# Substitutions in a minibinder against an Aeromonas antirestriction protein

The binder covered a largely helical surface of the Aeromonas antirestriction protein, where several methionines lay among charged side chains, next to a loop bearing glycines and tyrosines. The 66-residue minibinder met this surface with an N-terminal loop and two helices.

Target sequence: MDALIAGLVIDSKRMDMMPKYFGRWMMKTEGNIYGWMKEICASYSGGYWDMWEVSNGAFFMVPPLKKEGYTLSINGNGFEGVLTAHATGVVACLFAYYYMWEMTDDDLFVRLYHALREYALTLEEHSLIFSALD

Starting binder sequence: PTFFRFEDVPDENYEELYERFDELLEEMEEKLDELEEEGGELDQEALRDIYEEFVERVNEIIEELQ

Predicted structure:
């Protein structure tokens, strides 16, 4: 079992990330990540998201650091909880990747979804993350 | 040269911002569709060029609505 290494994408590489991971779906996926953030967090007001790559091939984005965290409210399963920006980004991306798979039937979203779930299991907040997804 | 700083747009312009973003997204998706239909391969260079144009045009919308 290999350790997963997550790395913050430096500014000079950001323009390469969406084409690299999402191919032709690069623009729609980005829009859906922001859309899911608005859906799950009523207080979300935008901002500059960080991009992260994981050694197993996962990719995700993280909303601006917020010391008190993000209060998520998810209508589908009744989840309410406070997560860090990092964990919130993982949740938003997992919702977006599943939605994109449903809409496109493109297997790249299956691979990205599963890789990101694998990464999520390594986080201290894994229980909160998977409760939000349930 | 930063991505999508939607918070720079006044609240009264958010509805217009999202409308213009959606219109741009539809236009740029048509551009991708045409490239694929012409037999072009969507390699990383082609995708990067399209994505760069998308980012530039989103930032222009944000600037206009500030």
């Amino acid at each position: 079992m290999d350790a997963l290494i997550a790395g913050l994408v430096i500014d000079s590489k950001r323009m390469d990330m969406m084409p690299k991971y999402f191919g032709r779906w690069m623009m729609k996926t980005e829009g859906n990540i922001y859309g899911w953030m608005k859906e799950i967090c009523a207080s979300y007001s935008g901002g500059y998201w960080d991009m992260w790559e994981v050694s197993n091939g996962a990719f995700f984005m993280v909303p601006p650091l917020k010391k008190e965290g993000y209060t998520l409210s998810i209508n589908g399963n009744g989840f309410e909880g406070v997560l860090t920006a990092h964990a919130t980004g993982v949740v938003a991306c997992l919702f977006a990747y599943y939605y994109m798979w449903e809409m496109t039937d493109d297997d790249l979203f299956v691979r990205l979804y599963h890789a990101l779930r694998e990464y999520a299991l390594t986080l201290e907040e894994h229980s909160l993350i998977f409760s939000a997804l349930d | 040269p930063t991505f999508f700083r939607f918070e720079d747009v006044p609240d009264e312009n958010y509805e217009e911002l999202y409308e213009r973003f959606d219109e741009l997204l539809e236009e740029m998706e048509e551009k991708l569709d045409e490239l694929e239909e012409e037999g072009g391969e969507l390699d990383q260079e082609a995708l990067r060029d399209i994505y760069e144009e998308f980012v530039e045009r989103v930032n222009e919308i944000i600037e206009e609505l500030q």

All structures and outcomes were computed from models of the interface, and none was measured. Each variant was made from, and compared with, the best design up to that point, called the reference.

## The loop edge and the two helices

In Glu7→Lys/Phe54→Trp, the original glutamate had grazed the target loop from Ser45 to Tyr48, and the phenylalanine had rested on target Met27. The predicted consequence was preserved binding. The lysine formed a backbone-to-backbone hydrogen bond with target Ser45, while the tryptophan kept the methionine contact and hydrogen-bonded to target Glu30. These bonds may only have repaid the cost of displacing water. The starting design remained the reference.

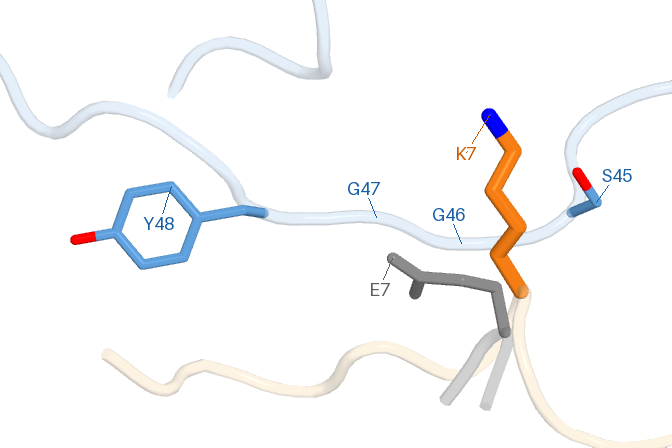
Glu7→Lys beside target Ser45, Gly46, Gly47 and Tyr48, with the old side chain in gray, the new one in orange and target residues in blue. Each close-up shows one of several predicted models, with close polar atoms joined by dashes; the description keeps to bonds found in a majority of the models.

Glu29→Ala/Tyr51→Met altered both helices. Binder Glu29 had formed a salt bridge with target Arg24 and leaned on Lys28; binder Tyr51 had nestled among target Met15, Met18, Pro19 and Met26 and hydrogen-bonded to target Glu30. The pair left the design a weaker predicted binder and was dropped. The alanine only brushed the target, and the methionine retained the nonpolar contacts without the hydrogen bond. Either lost polar interaction could have contributed.

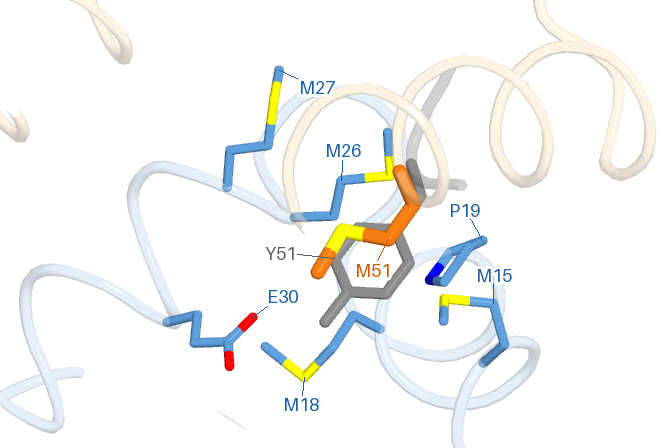
Tyr51→Met among target Met15, Met18, Pro19, Met26, Met27 and Glu30.

Glu7→Arg reversed the charge of the residue skirting target Ser45 to Tyr48. It was expected to leave binding as it was, and the reference stood. The arginine made only marginal contact with target Ser45, Gly46 and Gly47, a stretch that offered no charged side chain as a partner.

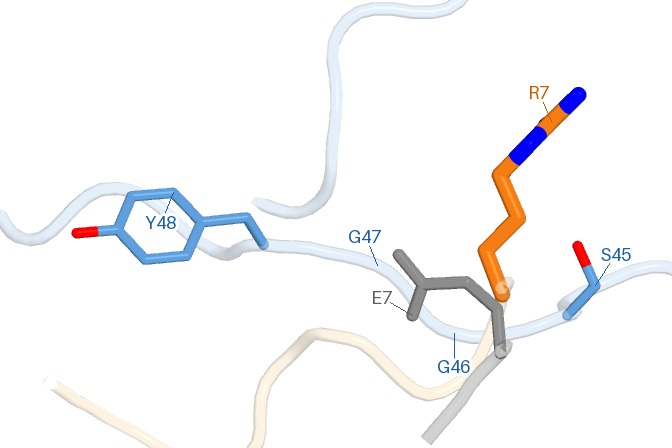
Glu7→Arg beside the target loop from Ser45 to Tyr48.

Leu25→Phe enlarged a first-helix residue that had lain against target Lys28. The computed consequence was essentially unchanged binding, and leucine was retained. The ring settled on target Met27 and Gly31, and binder Tyr18 gained a hydrogen bond to target Lys38. One packing arrangement seemed to have replaced another of similar value.

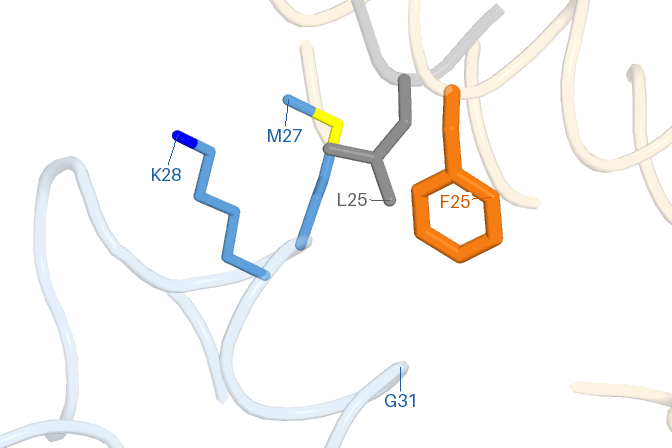
Leu25→Phe near target Met27, Lys28 and Gly31.

Glu36→Pro/Phe54→Met replaced a salt-bridge partner of target Arg24 and the ring on target Met27. It left an equally good binder in the prediction and was not adopted. The proline had no stable target contact, and the methionine still met target Met27, although binder Ile50 no longer did. Binder Glu37 paired with target Arg24, while binder Glu29 switched its salt bridge to target Lys28, suggesting that neighboring acids could cover for one another.

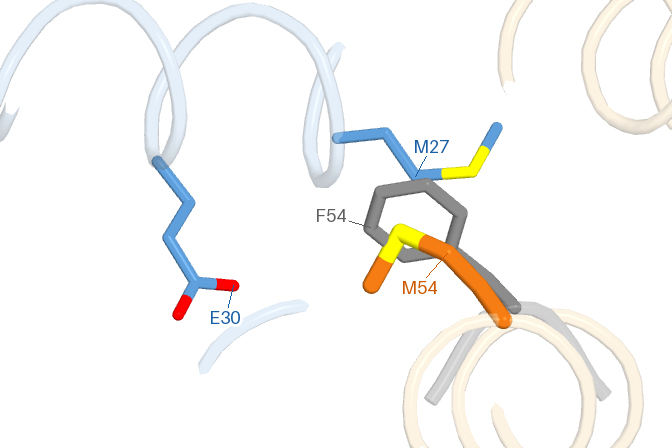
Phe54→Met near target Met27 and Glu30.

Phe54→Ile changed only the ring resting on target Met27. It was expected to weaken binding and was discarded. The isoleucine still reached that methionine, but binder Leu32 and Ile50 both lost contact with it. A shorter side chain, branched close to the backbone, may have disturbed their shared packing.

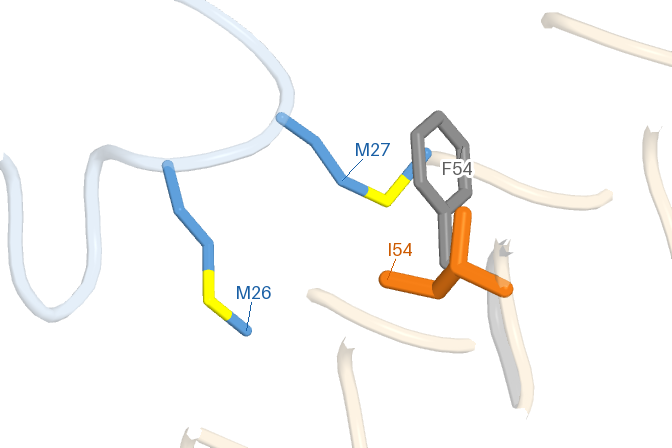
Phe54→Ile near target Met26 and Met27.

Tyr14→Lys changed a first-helix residue that had lightly touched target Ser45. The predicted consequence was stronger binding, and this variant became the reference. The lysine also made only slight contact with that serine, while binder Phe6 came to rest on target Tyr34. Better seating of the binder's loop may have helped, but the lysine's own contacts did not explain the gain.

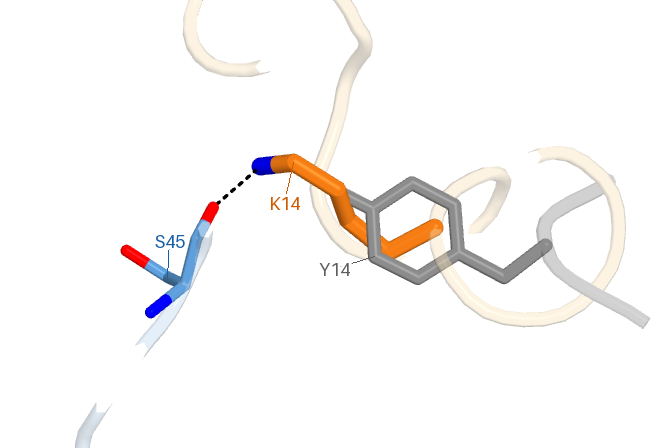
Tyr14→Lys beside target Ser45.

In Arg5→Gln/Phe54→Leu, the arginine had grazed target Tyr48 and the phenylalanine had covered target Met27. The pair left a weaker modelled binder and was not kept. The glutamine made no persistent contact, and the leucine stayed on the methionine. Binder Phe6 left target Tyr34, although both helices gained packing elsewhere. A poor fit of branched side chains at position 54 would agree with the isoleucine result, but the two substitutions were not separated.

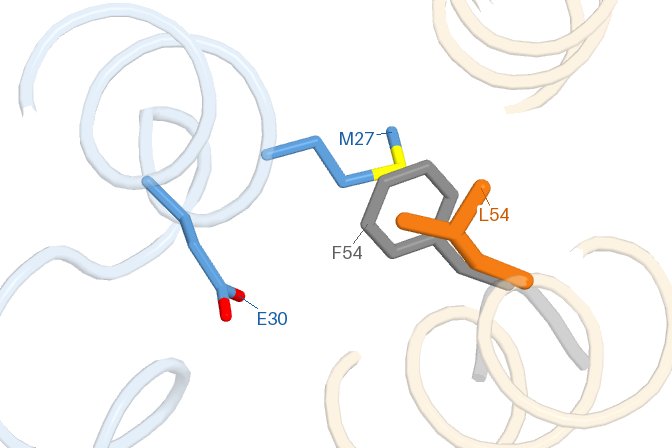
Phe54→Leu near target Met27 and Glu30.

## The acidic stretch of the first helix

Glu29→Met removed a carboxylate that had paired with target Arg24, from a residue that also lay against target Lys28 and hydrogen-bonded to its backbone. Binding was expected to stay about the same, and the reference was unchanged. The methionine lay along target Trp25 and Lys28, and binder Glu7 traded contact with target Gly47 for a backbone bond to Ser45. Nonpolar packing plausibly offset the lost polar interactions.

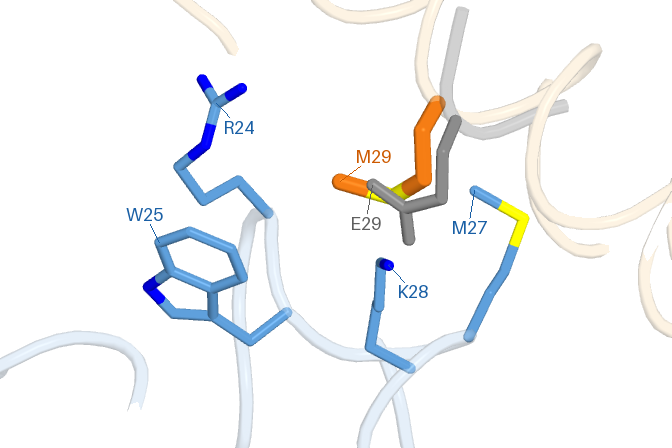
Glu29→Met near target Arg24, Trp25, Met27 and Lys28.

Glu30→Asp shortened a binder side chain that had no lasting contact with the target. The computed consequence was preserved binding, and the substitution was not carried forward. The aspartate likewise stayed clear of the target, so this charge-conserving change probably had little to act on.

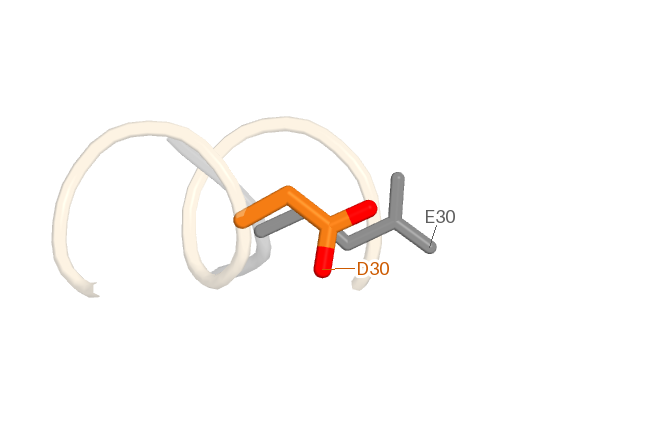
Binder Glu30→Asp, with no target residue near enough to be drawn.

## The methionine-rich face and its borders

In Phe3→Asp/Arg5→Gln, the phenylalanine had contacted target Arg14, Met15 and Tyr48, and the arginine had brushed the same tyrosine. The pair left a weaker predicted binder and was set aside. The aspartate kept only the tyrosine contact, the glutamine skimmed target Gly47, and binder Phe4 lost its packing against target Glu30. Exchanging a broad ring for a small charge was a plausible cause, although Arg5→Gln was never tested alone.

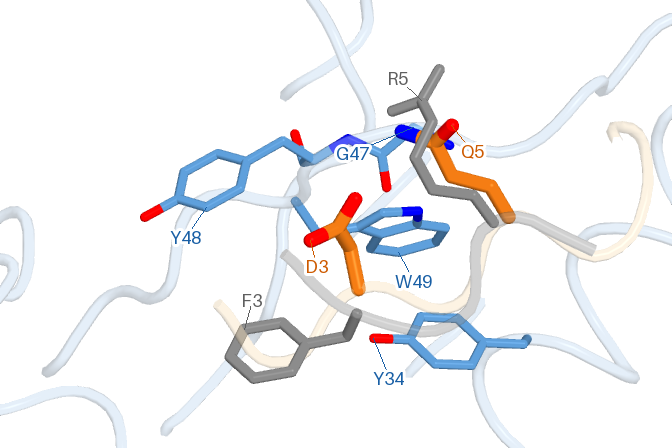
Phe3→Asp/Arg5→Gln, with the old binder laid onto the new pose, near target Tyr34, Gly47, Tyr48 and Trp49.

Glu52→Tyr/Val55→Ile enlarged two second-helix residues that had both touched target Met15. It was expected to weaken binding, and the reference was retained. The tyrosine still met that methionine, but neither the isoleucine nor binder Arg48 did, and binder Phe6 parted from target Tyr34. Added bulk at either position may have unsettled the helix.

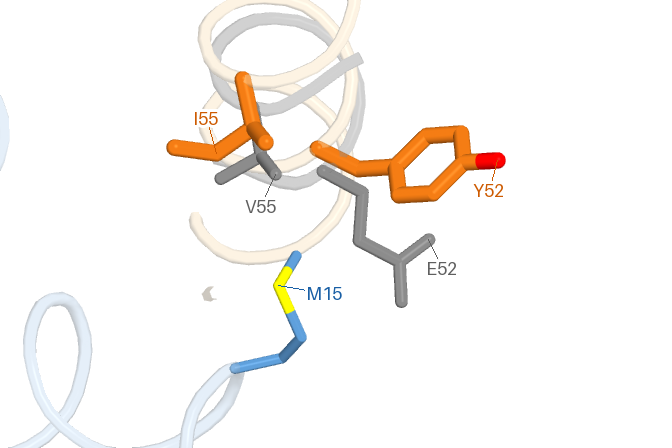
Glu52→Tyr/Val55→Ile beside target Met15.

Phe54→His put a smaller, polar ring in place of the one on target Met27. The modelled consequence was comparable binding, and phenylalanine stayed. The histidine held the same contact, while the binder's loop gained some contacts and lost others, and binder Phe21 left target Gly31. Taken with the earlier variants, this suggested that shape mattered more than hydrophobicity at position 54, with flat rings and flexible methionine both accommodated.

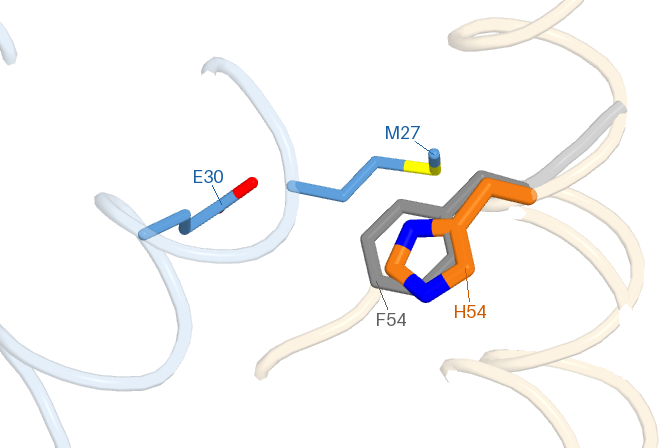
Phe54→His near target Met27 and Glu30.

Tyr51→Leu replaced the ring that had sat among target Met15, Met18, Pro19 and Met26 and hydrogen-bonded to target Glu30. It left a far weaker predicted binder and was rejected. The leucine touched the same nonpolar residues but could not form the hydrogen bond. The earlier methionine had shared this deficit, suggesting that the site favored tyrosine's hydroxyl, its broad ring, or both.

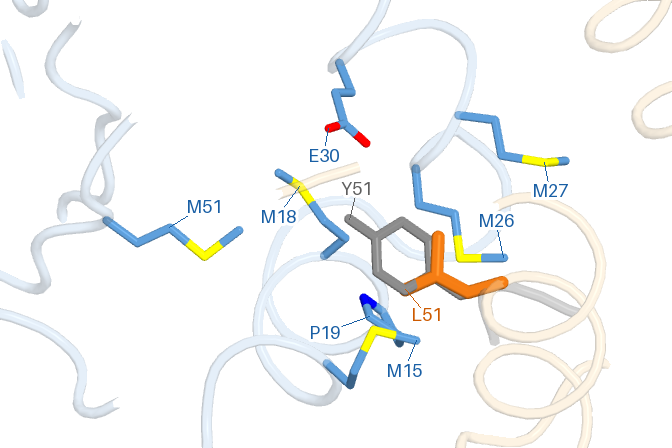
Tyr51→Leu among target residues including Met15, Met18, Pro19, Met26 and Glu30.

Leu47→Ser changed a second-helix residue that had lain over target Gly23 and Met26. It was expected to weaken binding greatly and was not kept. The serine reached only the methionine, and binder Gln44 lost its hydrogen bond to the backbone of target Pro19. The small polar side chain probably left this patch poorly filled, which new packing around target Arg24 did not make up for.

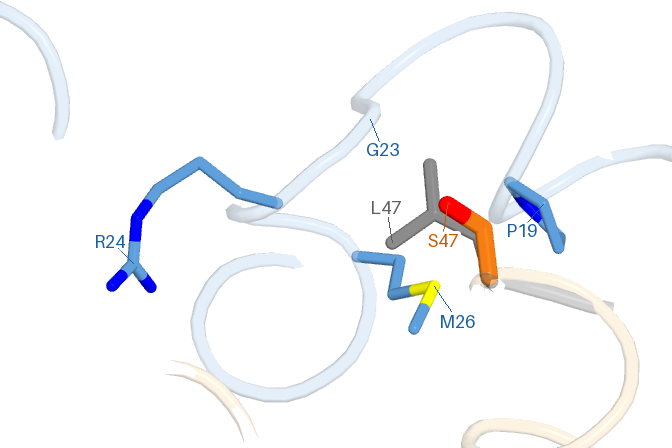
Leu47→Ser near target Pro19, Gly23, Arg24 and Met26.

Phe3→Trp enlarged the binder loop's ring against target Arg14, Met15 and Tyr48. The predicted consequence was maintained binding, with no change of reference. The tryptophan kept those contacts, reached target Met51 and hydrogen-bonded to target Glu30. Phenylalanine apparently already supplied most of what an aromatic residue could contribute there.

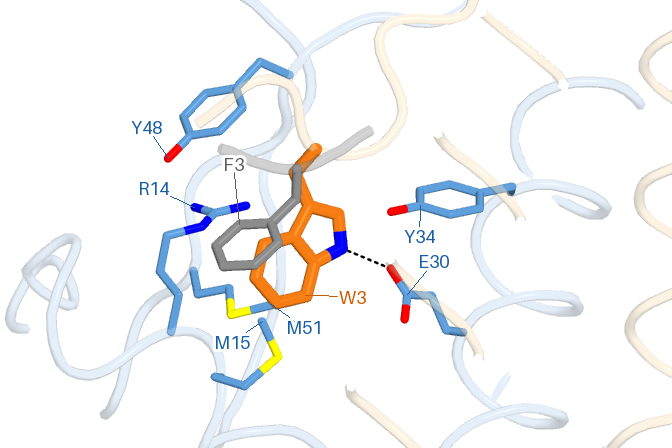
Phe3→Trp among target Arg14, Met15, Glu30, Tyr34, Tyr48 and Met51.

In Glu7→Asp/Leu25→Ile, the reference glutamate had rested on target Gly47 and the leucine on target Met27. The pair left a stronger predicted binder and joined Tyr14→Lys in the reference. The aspartate lay against target Gly46 and Gly47, the isoleucine spanned target Met27 and Lys28, and binder Phe3 reached target Met51. Both substitutions conserved chemical character, so closer shape matching was the likely reason, though neither could be credited alone.

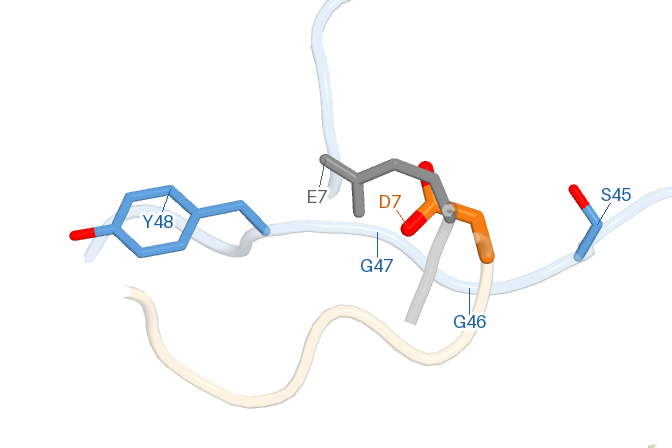
Glu7→Asp beside target Ser45, Gly46, Gly47 and Tyr48.

## The near end of the second helix

Gln44→Phe replaced an amide that had hydrogen-bonded to the backbone of target Pro19 and Lys20. It was expected to leave binding much as before and was not adopted. The ring lay against target Asp16, Pro19 and Lys20, apparently exchanging hydrogen bonds for packing of similar worth.

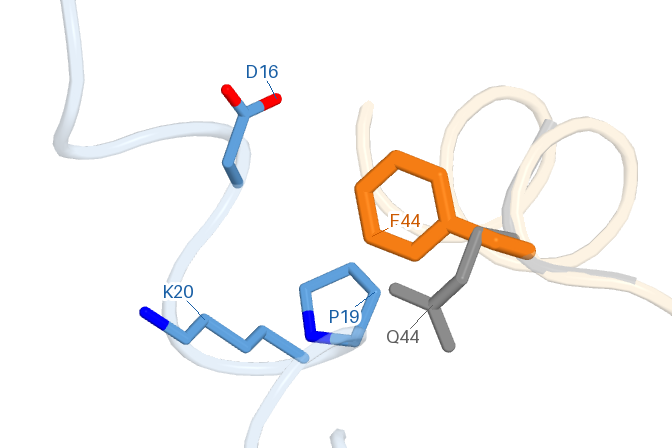
Gln44→Phe near target Asp16, Pro19 and Lys20.

In Leu47→His/Glu52→Arg, the leucine had covered target Gly23 and Met26, and the glutamate had touched target Met15. The computed consequence was preserved binding, and the reference stood. The histidine kept the leucine's contacts and added target Arg24. The new arginine only grazed target Met15, and binder Arg48 lost its packing there. The contrast with serine suggested that position 47 needed volume more than strict hydrophobicity, although the accompanying substitution made this uncertain.

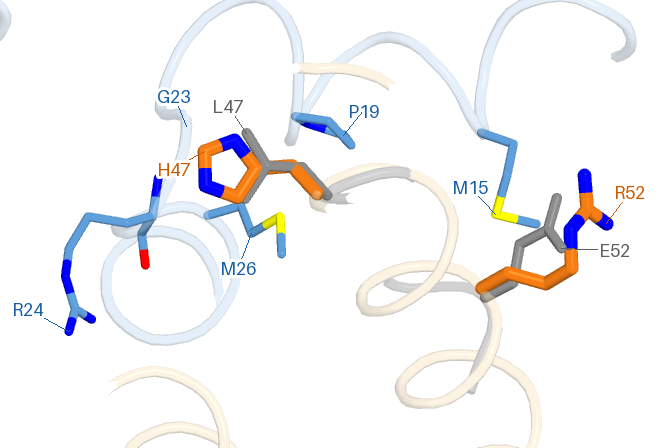
Leu47→His/Glu52→Arg near target Met15, Pro19, Gly23, Arg24 and Met26.

## The interface as a whole

The best design carried Glu7→Asp/Tyr14→Lys/Leu25→Ile. It was predicted to bind far better than the starting design, and its interface was modelled with confidence. In that model, binder Lys14 hydrogen-bonded to the backbone of target Ser45.

Final binder sequence: PTFFRFDDVPDENKEELYERFDELIEEMEEKLDELEEEGGELDQEALRDIYEEFVERVNEIIEELQ

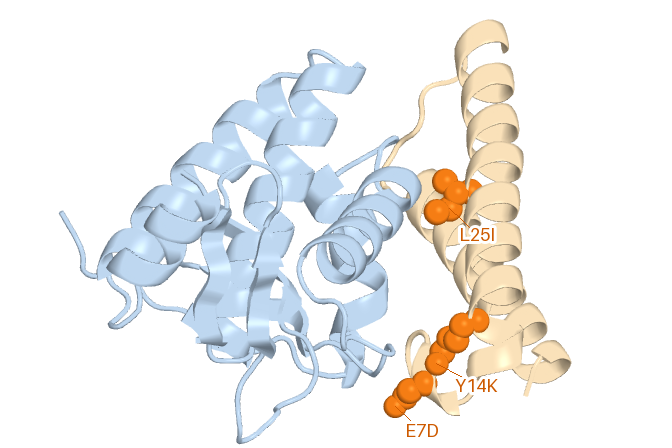
The final complex, with the target in pale blue, the binder in pale orange and the side chains changed by Glu7→Asp/Tyr14→Lys/Leu25→Ile as orange spheres.

The predictions favored a binder anchored by its second helix on the target's methionines. The clearest preferences were for tyrosine at binder position 51, combining packing with a hydrogen bond to target Glu30, and for a side chain at position 47 large enough to cover target Gly23 and Met26. Binder position 54 suited a ring or methionine against target Met27, and position 3 appeared to suit an aromatic residue.

Around this core, the predictions favored lysine at binder position 14, and aspartate at 7 together with isoleucine at 25. Acidic residues of the first helix faced target Arg24 and Lys28, although individual salt bridges appeared replaceable, and extra hydrogen bonds did not reliably improve predicted binding.

The models most strongly disfavored leucine at binder position 51 and serine at 47, and also disfavored isoleucine at 54. Paired substitutions gave less certain warnings against methionine at 51, leucine at 54, aspartate at 3, glutamine at 5, and the combination of tyrosine at 52 with isoleucine at 55.